# A minibinder interface with low molecular weight phosphotyrosine protein phosphatase

The target is low molecular weight phosphotyrosine protein phosphatase from Actinomycetes.

Target sequence: MKKPSVLFVCVKNGGKSQMAAALARKKAGNAIDVFSGGTQPGNSLNEESRKSVEAVGASFKGEYPKPIDPDLLRSVDRVVVVGGTAQVDQVEGMRGSVETWDIDEPSLRGIEGEERMTLIRDEISKRVDALIAQLTSHC

Starting binder sequence: GEKSFEERLQELNDILDFFEDDFLPHTEEERERIRRRLQRRFGENPELAYEIDYFFYYMYYYYHH

Here is the predicted structure of the unmutated complex.
């Protein structure tokens, strides 16, 4: 059986896409191949993001911000854009589909700091759970 | 304890990195509320105040044109 695969994308590949990837690796183990990339990769991983996933046993170990690999973009079963700013269009030759996760921004209602990050992480975690269920339910 | 400028700048940049991914989905009113809150938290330091306003100007210009 072919192992399902997912590419998580955001602008800088230092925060939301890395959080989603780390949570997916933690939750799915070897059941899913997990990748990430950025449309305009930054220089460093986001510290609050790293702390937030470490708090639930996930990790950014071995990660760094990186551009979207065009071969991965064409070959993965799912491309997930985390947040609405990064743009990934369906292109000729893509095997899978593209979807966008609009993630809540708690700071709009005055929630800041660690609580803000926890809420964002937990929303991403719920969406990752649903994605893993979708990707593995075809067995 | 007392945080250095570099520590405060890193803290600010960690917040702004996330807003970059959500800038386009939010309305101008929502973005302005976020900007004002950041100015209340960080803006007593003129260099941090400049970083906040530059971020919102740059993001508006770059992604809305």
């Amino acid at each position: 059986m072919k192992k399902p695969s997912v590419l998580f994308v955001c602008v800088k590949n230092g925060g939301k896409s890395q959080m989603a990837a780390a949570l997916a690796r933690k939750k799915a183990g070897n059941a899913i191949d997990v990748f990430s990339g950025g449309t305009q990769p930054g220089n460093s991983l986001n510290e609050e993001s790293r702390k937030s996933v470490e708090a639930v046993g996930a990790s950014f170990k071995g990660e760094y911000p990186k551009p979207i690999d065009p071969d991965l973009l064409r070959s993965v079963d799912r491309v997930v854009v985390v947040g609405g700013t990064a743009q990934v269009d369906q292109v000729e030759g893509m095997r899978g589909s593209v979807e966008t996760w609009d993630i809540d921004e708690p700071s709009l209602r005055g929630i800041e700091g660690e609580e803000r990050m926890t809420l964002i992480r937990d929303e991403i975690s719920k969406r990752v759970d649903a994605l893993i269920a979708q990707l593995t339910s075809h067995c | 304890g007392e945080k250095s400028f570099e520590e405060r700048l890193q803290e600010l940049n960690d917040i702004l990195d996330f807003f970059e991914d959500d800038f386009l989905p939010h309305t101008e009113e929502e973005r302005e509320r976020i900007r004002r809150r950041l100015q209340r938290r960080f803006g007593e330091n003129p260099e941090l105040a400049y970083e906040i306003d530059y971020f919102f100007y740059y993001m508006y210009y770059y992604y809305h044109h």

All structures and binding effects described here come from computation and have yet to be checked by experiment.

## Helix 1 at target K12 and K16

The binder mutation D17H sharply decreases predicted affinity relative to the starting design, which serves as the parent sequence. D17, on helix 1, forms a salt bridge with target K12, whereas the histidine variant cannot be placed reliably on the target. Losing the negative charge opposite that lysine is a likely cause.

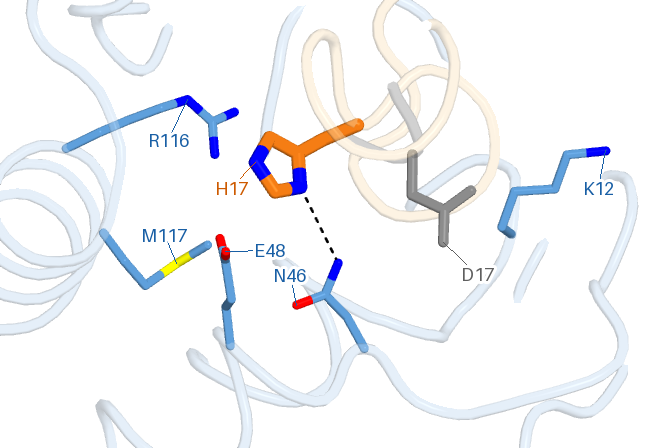
Binder mutation D17H with target K12, N46 and E48, showing the old side chain in gray, the new one in orange and target residues in blue. These views use one predicted model apiece and draw its polar contacts as dashes; a bond that most other predictions lack is treated as absent in the text.

With D22H, computed binding goes down. Binder D22 pairs with target K16 but also lies near the like-charged target E105. Histidine yields no dependable model of the complex, which suggests that the salt bridge is worth more than any relief from repulsion.

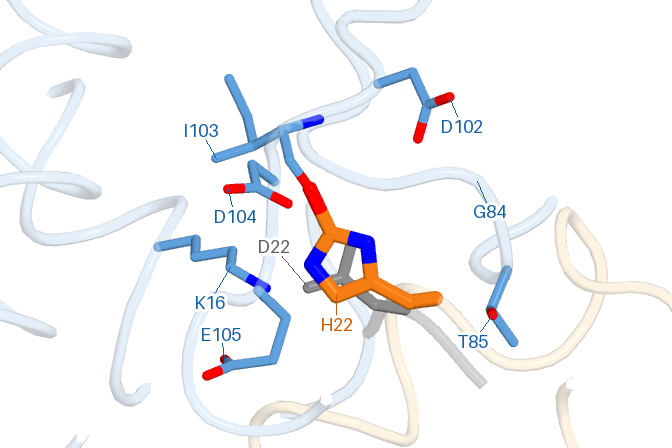
Binder mutation D22H with target K16, D102 and E105.

D21P is predicted to be harmful. Binder D21 nestles against target C10, V11 and K16, hydrogen bonding through its side chain to the V11 backbone and through its own backbone to target G84 and T85. The variant's binding mode is uncertain, but proline lacks both the carboxylate and a backbone NH, so it probably cannot sustain this network.

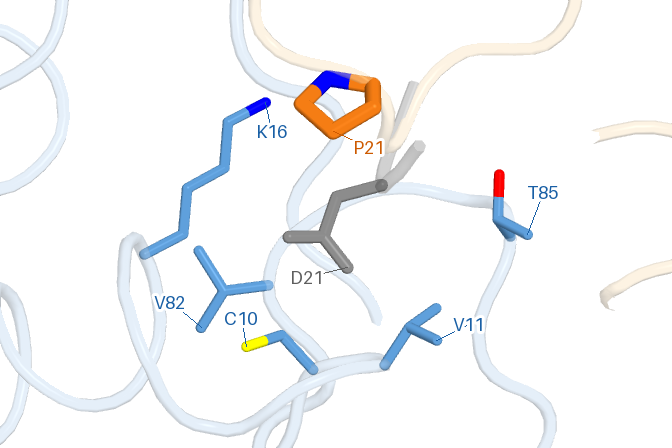
Binder mutation D21P, overlaid on the parent's pose, with target C10, V11, K16 and T85.

Combining F18V and F19N makes predicted affinity decrease steeply. Binder F18 lies against target G15, K16, M19, N46, S49, M117 and I120, while binder F19 touches target E105. No clear bound arrangement emerges for the variant. Valine may be too small to replace the F18 ring, although the two mutations' effects cannot be separated.

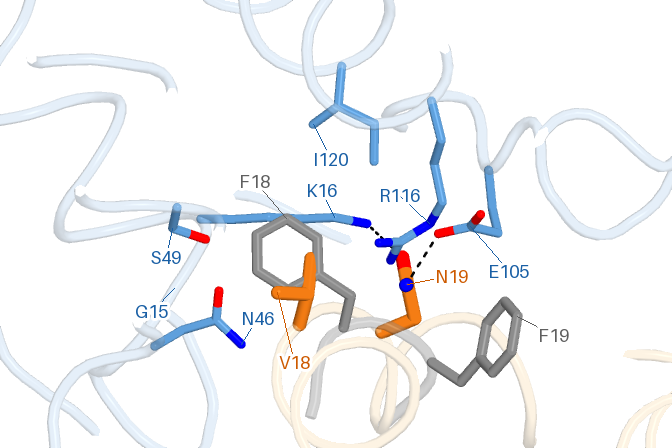
Binder mutations F18V and F19N with target G15, K16, E105 and I120.

Computed binding goes down with D21N. Asparagine is about the size of aspartate, yet the binder loses its well-defined seat against target C10, V11 and K16. Together with the proline result, this points to a need for negative charge at binder position 21.

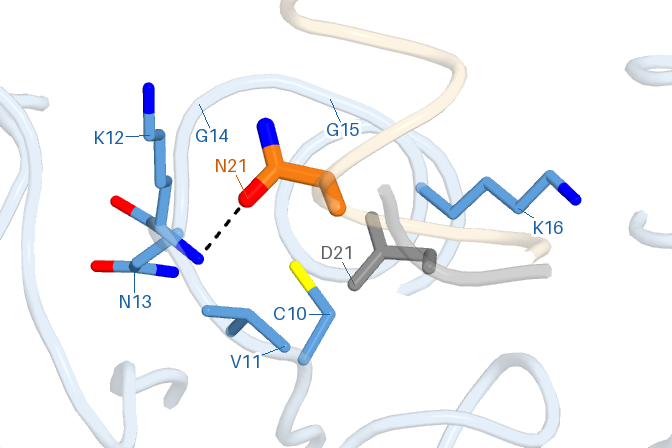
Binder mutation D21N with target residues C10 through K16.

## Around target T85 and Q40

The design carrying F23Y and Y62T has decreased predicted affinity. In the parent sequence, the F23 backbone hydrogen bonds to target T85, and Y62 on helix 3 both rests against and hydrogen bonds to target Q40. The variant has no trustworthy placement, and the cause could be the added hydroxyl at 23, the shorter reach at 62, or both.

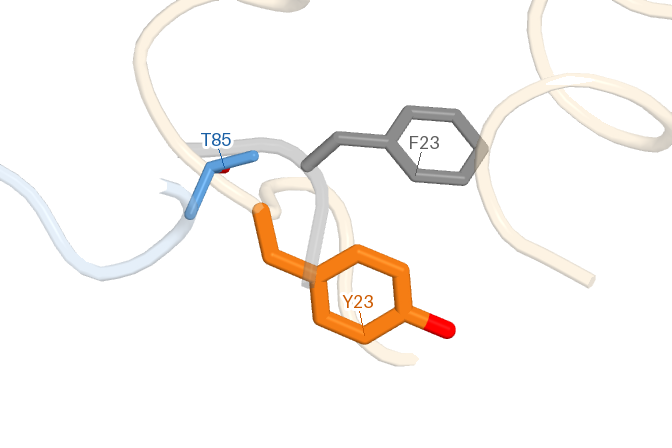
Binder mutation F23Y with target T85.

L24A is predicted to be harmless, with essentially no change, and is not carried forward. Alanine keeps leucine's backbone hydrogen bond and close contact with target T85, although binder Y62 stops leaning on target Q40. The full leucine side chain therefore seems dispensable.

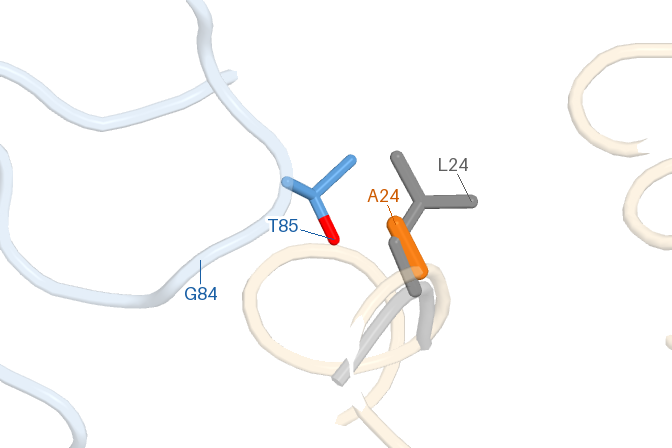
Binder mutation L24A with target G84 and T85.

## Helix 1 at target N46 and E105

Predicted affinity decreases greatly with D14Y. Binder D14 sits against target N46 and hydrogen bonds to it through the main chain. Tyrosine could in principle keep that bond, but the complex is no longer modelled reliably, perhaps because the ring is too bulky here.

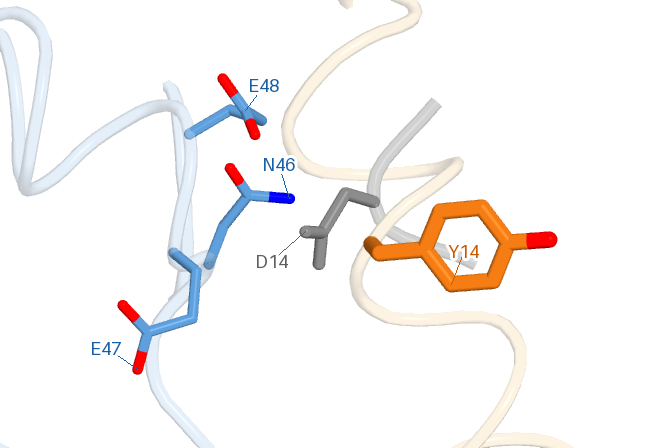
Binder mutation D14Y, overlaid on the parent's pose, with target N46, E47 and E48.

With F19I, computed binding goes up substantially, and this design becomes the parent sequence. Isoleucine contacts target E105 as phenylalanine does, while binder F18 loses its contact with target S49. These contacts do not explain the gain. A compact, branched side chain may simply fit better.

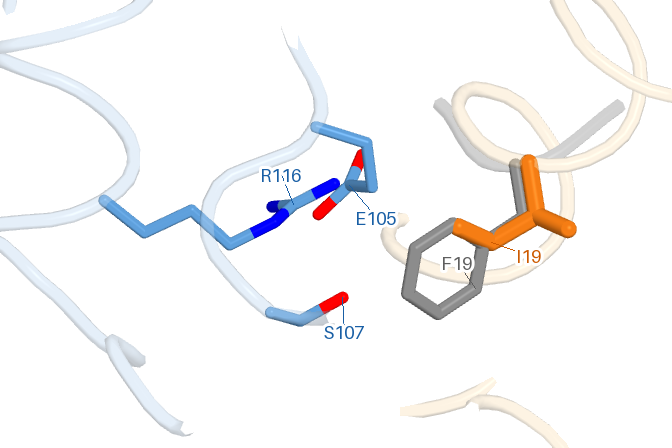
Binder mutation F19I with target E105, S107 and R116.

## The end of helix 1 and the site around target M117

F23E is predicted to be very harmful. Binder F23 engages target T85 only through a backbone hydrogen bond, yet glutamate leaves the binder without a convincing position on the target. That bond alone does not account for the loss, so the ring may support the binder's local structure, or the added charge may be unwelcome.

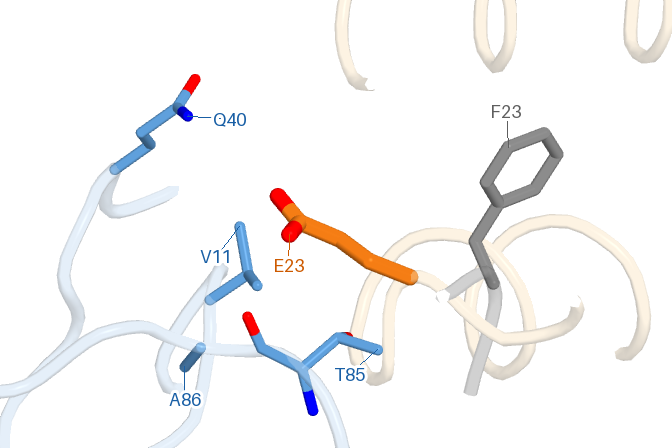
Binder mutation F23E with target V11, Q40 and T85.

When F18E and P25Q are made together, computed binding goes down sharply. Binder E18 gains a salt bridge with target R116 but gives up the ring's contacts, including target M19, M117 and I120. Binder Q25 trades proline's contact with target G84 for one with D102 and a hydrogen bond to the target I103 backbone.

Nearby, binder D21 gains a hydrogen bond to the target K12 backbone, and binder D22 meets target G83. However, binder D17, I19 and D21 lose their respective contacts with target K12, E105 and K16. Both designs that replace F18 fare much worse, which suggests that its hydrophobic packing matters, though neither changes it alone.

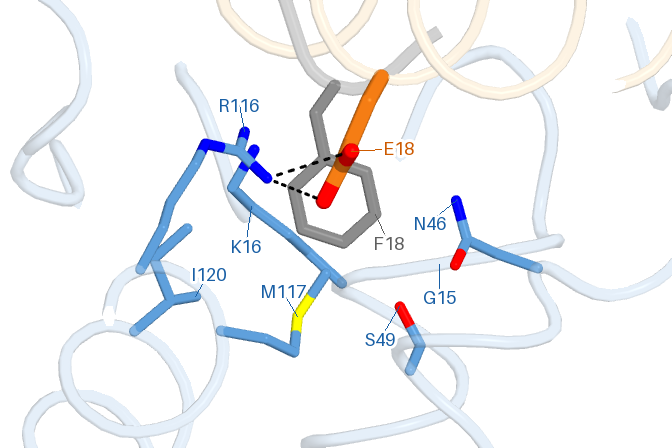
Binder mutation F18E with target K16, R116, M117 and I120.

L24H brings a large decrease in predicted affinity. Leucine lies against target T85, while the histidine variant's placement is unresolved. Since alanine is tolerated in the earlier parent sequence, the trouble is more likely the rigid, polar ring than the absence of leucine.

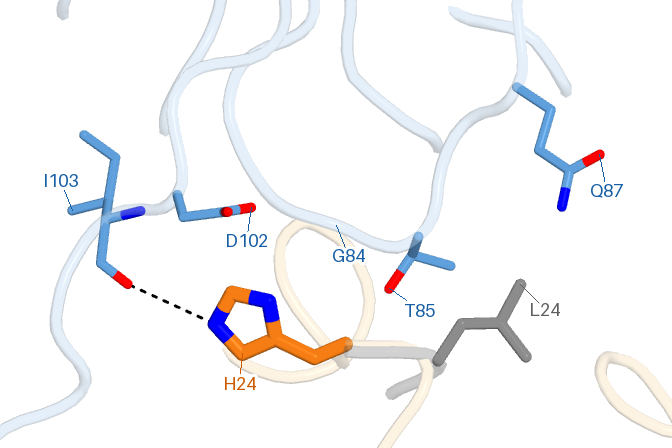
Binder mutation L24H with target G84, T85 and Q87.

## Helix 1 beside target R116

I15Q is predicted to be strongly harmful. Binder I15 only grazes target R116, and glutamine makes similarly faint contact with target E48 and R116. Farther away, binder loop residue H26 loses its contact with target E105. These small changes do not readily explain so large an effect.

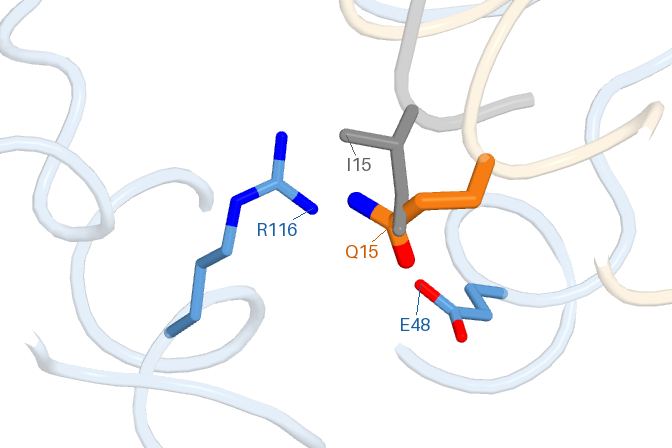
Binder mutation I15Q with target E48 and R116.

Predicted affinity increases with I15H, which joins F19I in the parent sequence. Histidine settles against target R116 and hydrogen bonds to target S107. Binder D14 also gains hydrogen bonds to the backbone of target E47 and E48, although it comes near the E48 charge and binder F18 loses contact with target N46. Given the glutamine result, the benefit probably comes from the ring's shape and bonding geometry more than from polarity alone.

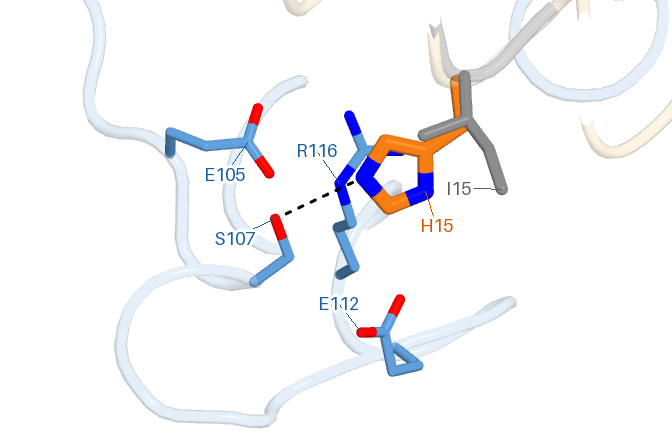
Binder mutation I15H with target S107 and R116.

## Contacts with target G84 and Q40

The pair P25N and Y62K is predicted to be helpful, and both enter the parent sequence. Binder N25 keeps proline's contact with target G84, while binder K62 retains a hydrogen bond to target Q40 without tyrosine's packing. No new contact explains the gain. Removing proline might relax the end of helix 1, or lysine might suit Q40 better, but neither mutation can be credited alone.

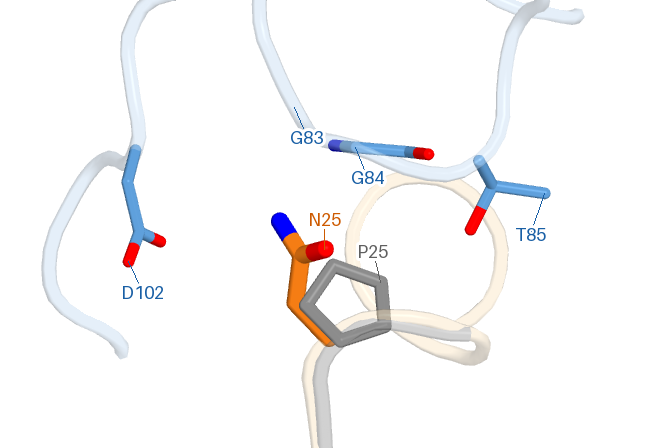
Binder mutation P25N with target G83, G84 and T85.

N25S leaves computed binding about the same, so the parent sequence keeps N25. Serine replaces asparagine's close contact with target G84 with a hydrogen bond to that residue's backbone, apparently an even exchange.

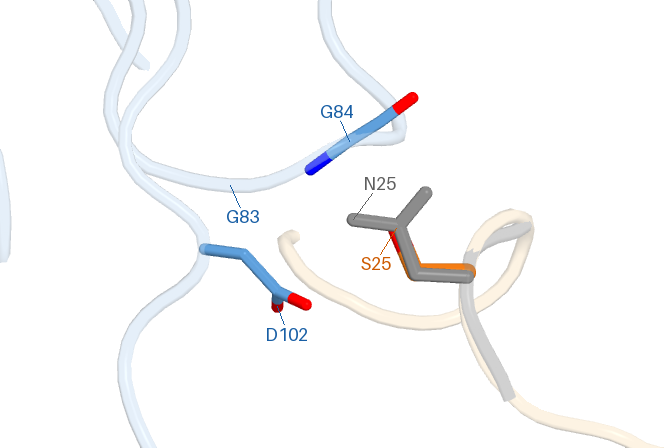
Binder mutation N25S with target G83, G84 and D102.

## The whole interface

The best design carries I15H, F19I, P25N and Y62K. Its predicted affinity is far higher than that of the starting binder, and its interface is modelled with confidence.

Final binder sequence: GEKSFEERLQELNDHLDFIEDDFLNHTEEERERIRRRLQRRFGENPELAYEIDYFFYYMYYKYHH

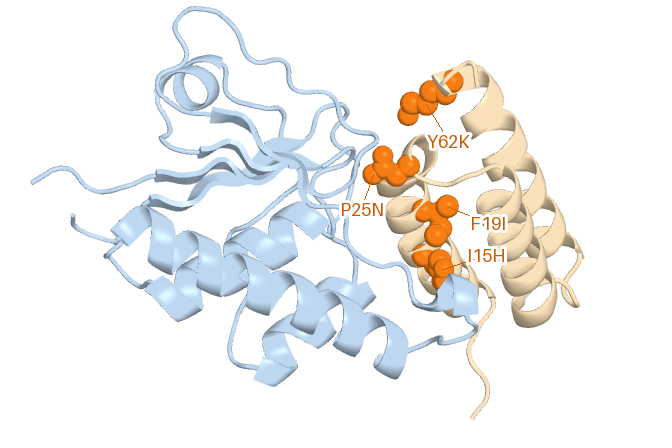
The final complex, with the target in pale blue, the binder in pale orange and side chains that differ from the start as orange spheres.

The predictions favor a binder whose helix 1 presents acidic side chains beside a large hydrophobic one. Binder D17 and D22 pair with target K12 and K16, D21 hydrogen bonds to the target V11 backbone, and F18 covers target M19, M117 and I120. Around these, the favored binder residues are aspartate at 14 for the target E47 and E48 backbone, histidine at 15 for target S107 and R116, and isoleucine at 19 against target E105.

Target G84 and T85 are held largely by the binder's backbone. Here the predictions favor keeping binder F23, with leucine or alanine at 24. Asparagine or serine suits position 25 when accompanied by K62, which faces target Q40. Binder helix 2 adds modelled contacts with target L108 and E112, but its preferences are untested.

The predictions argue against neutralizing binder D17, D21 or D22, and against tyrosine at 14, glutamine at 15, glutamate at 23 or histidine at 24. Shrinking or charging F18 also looks unfavorable, though that evidence comes only from paired mutations.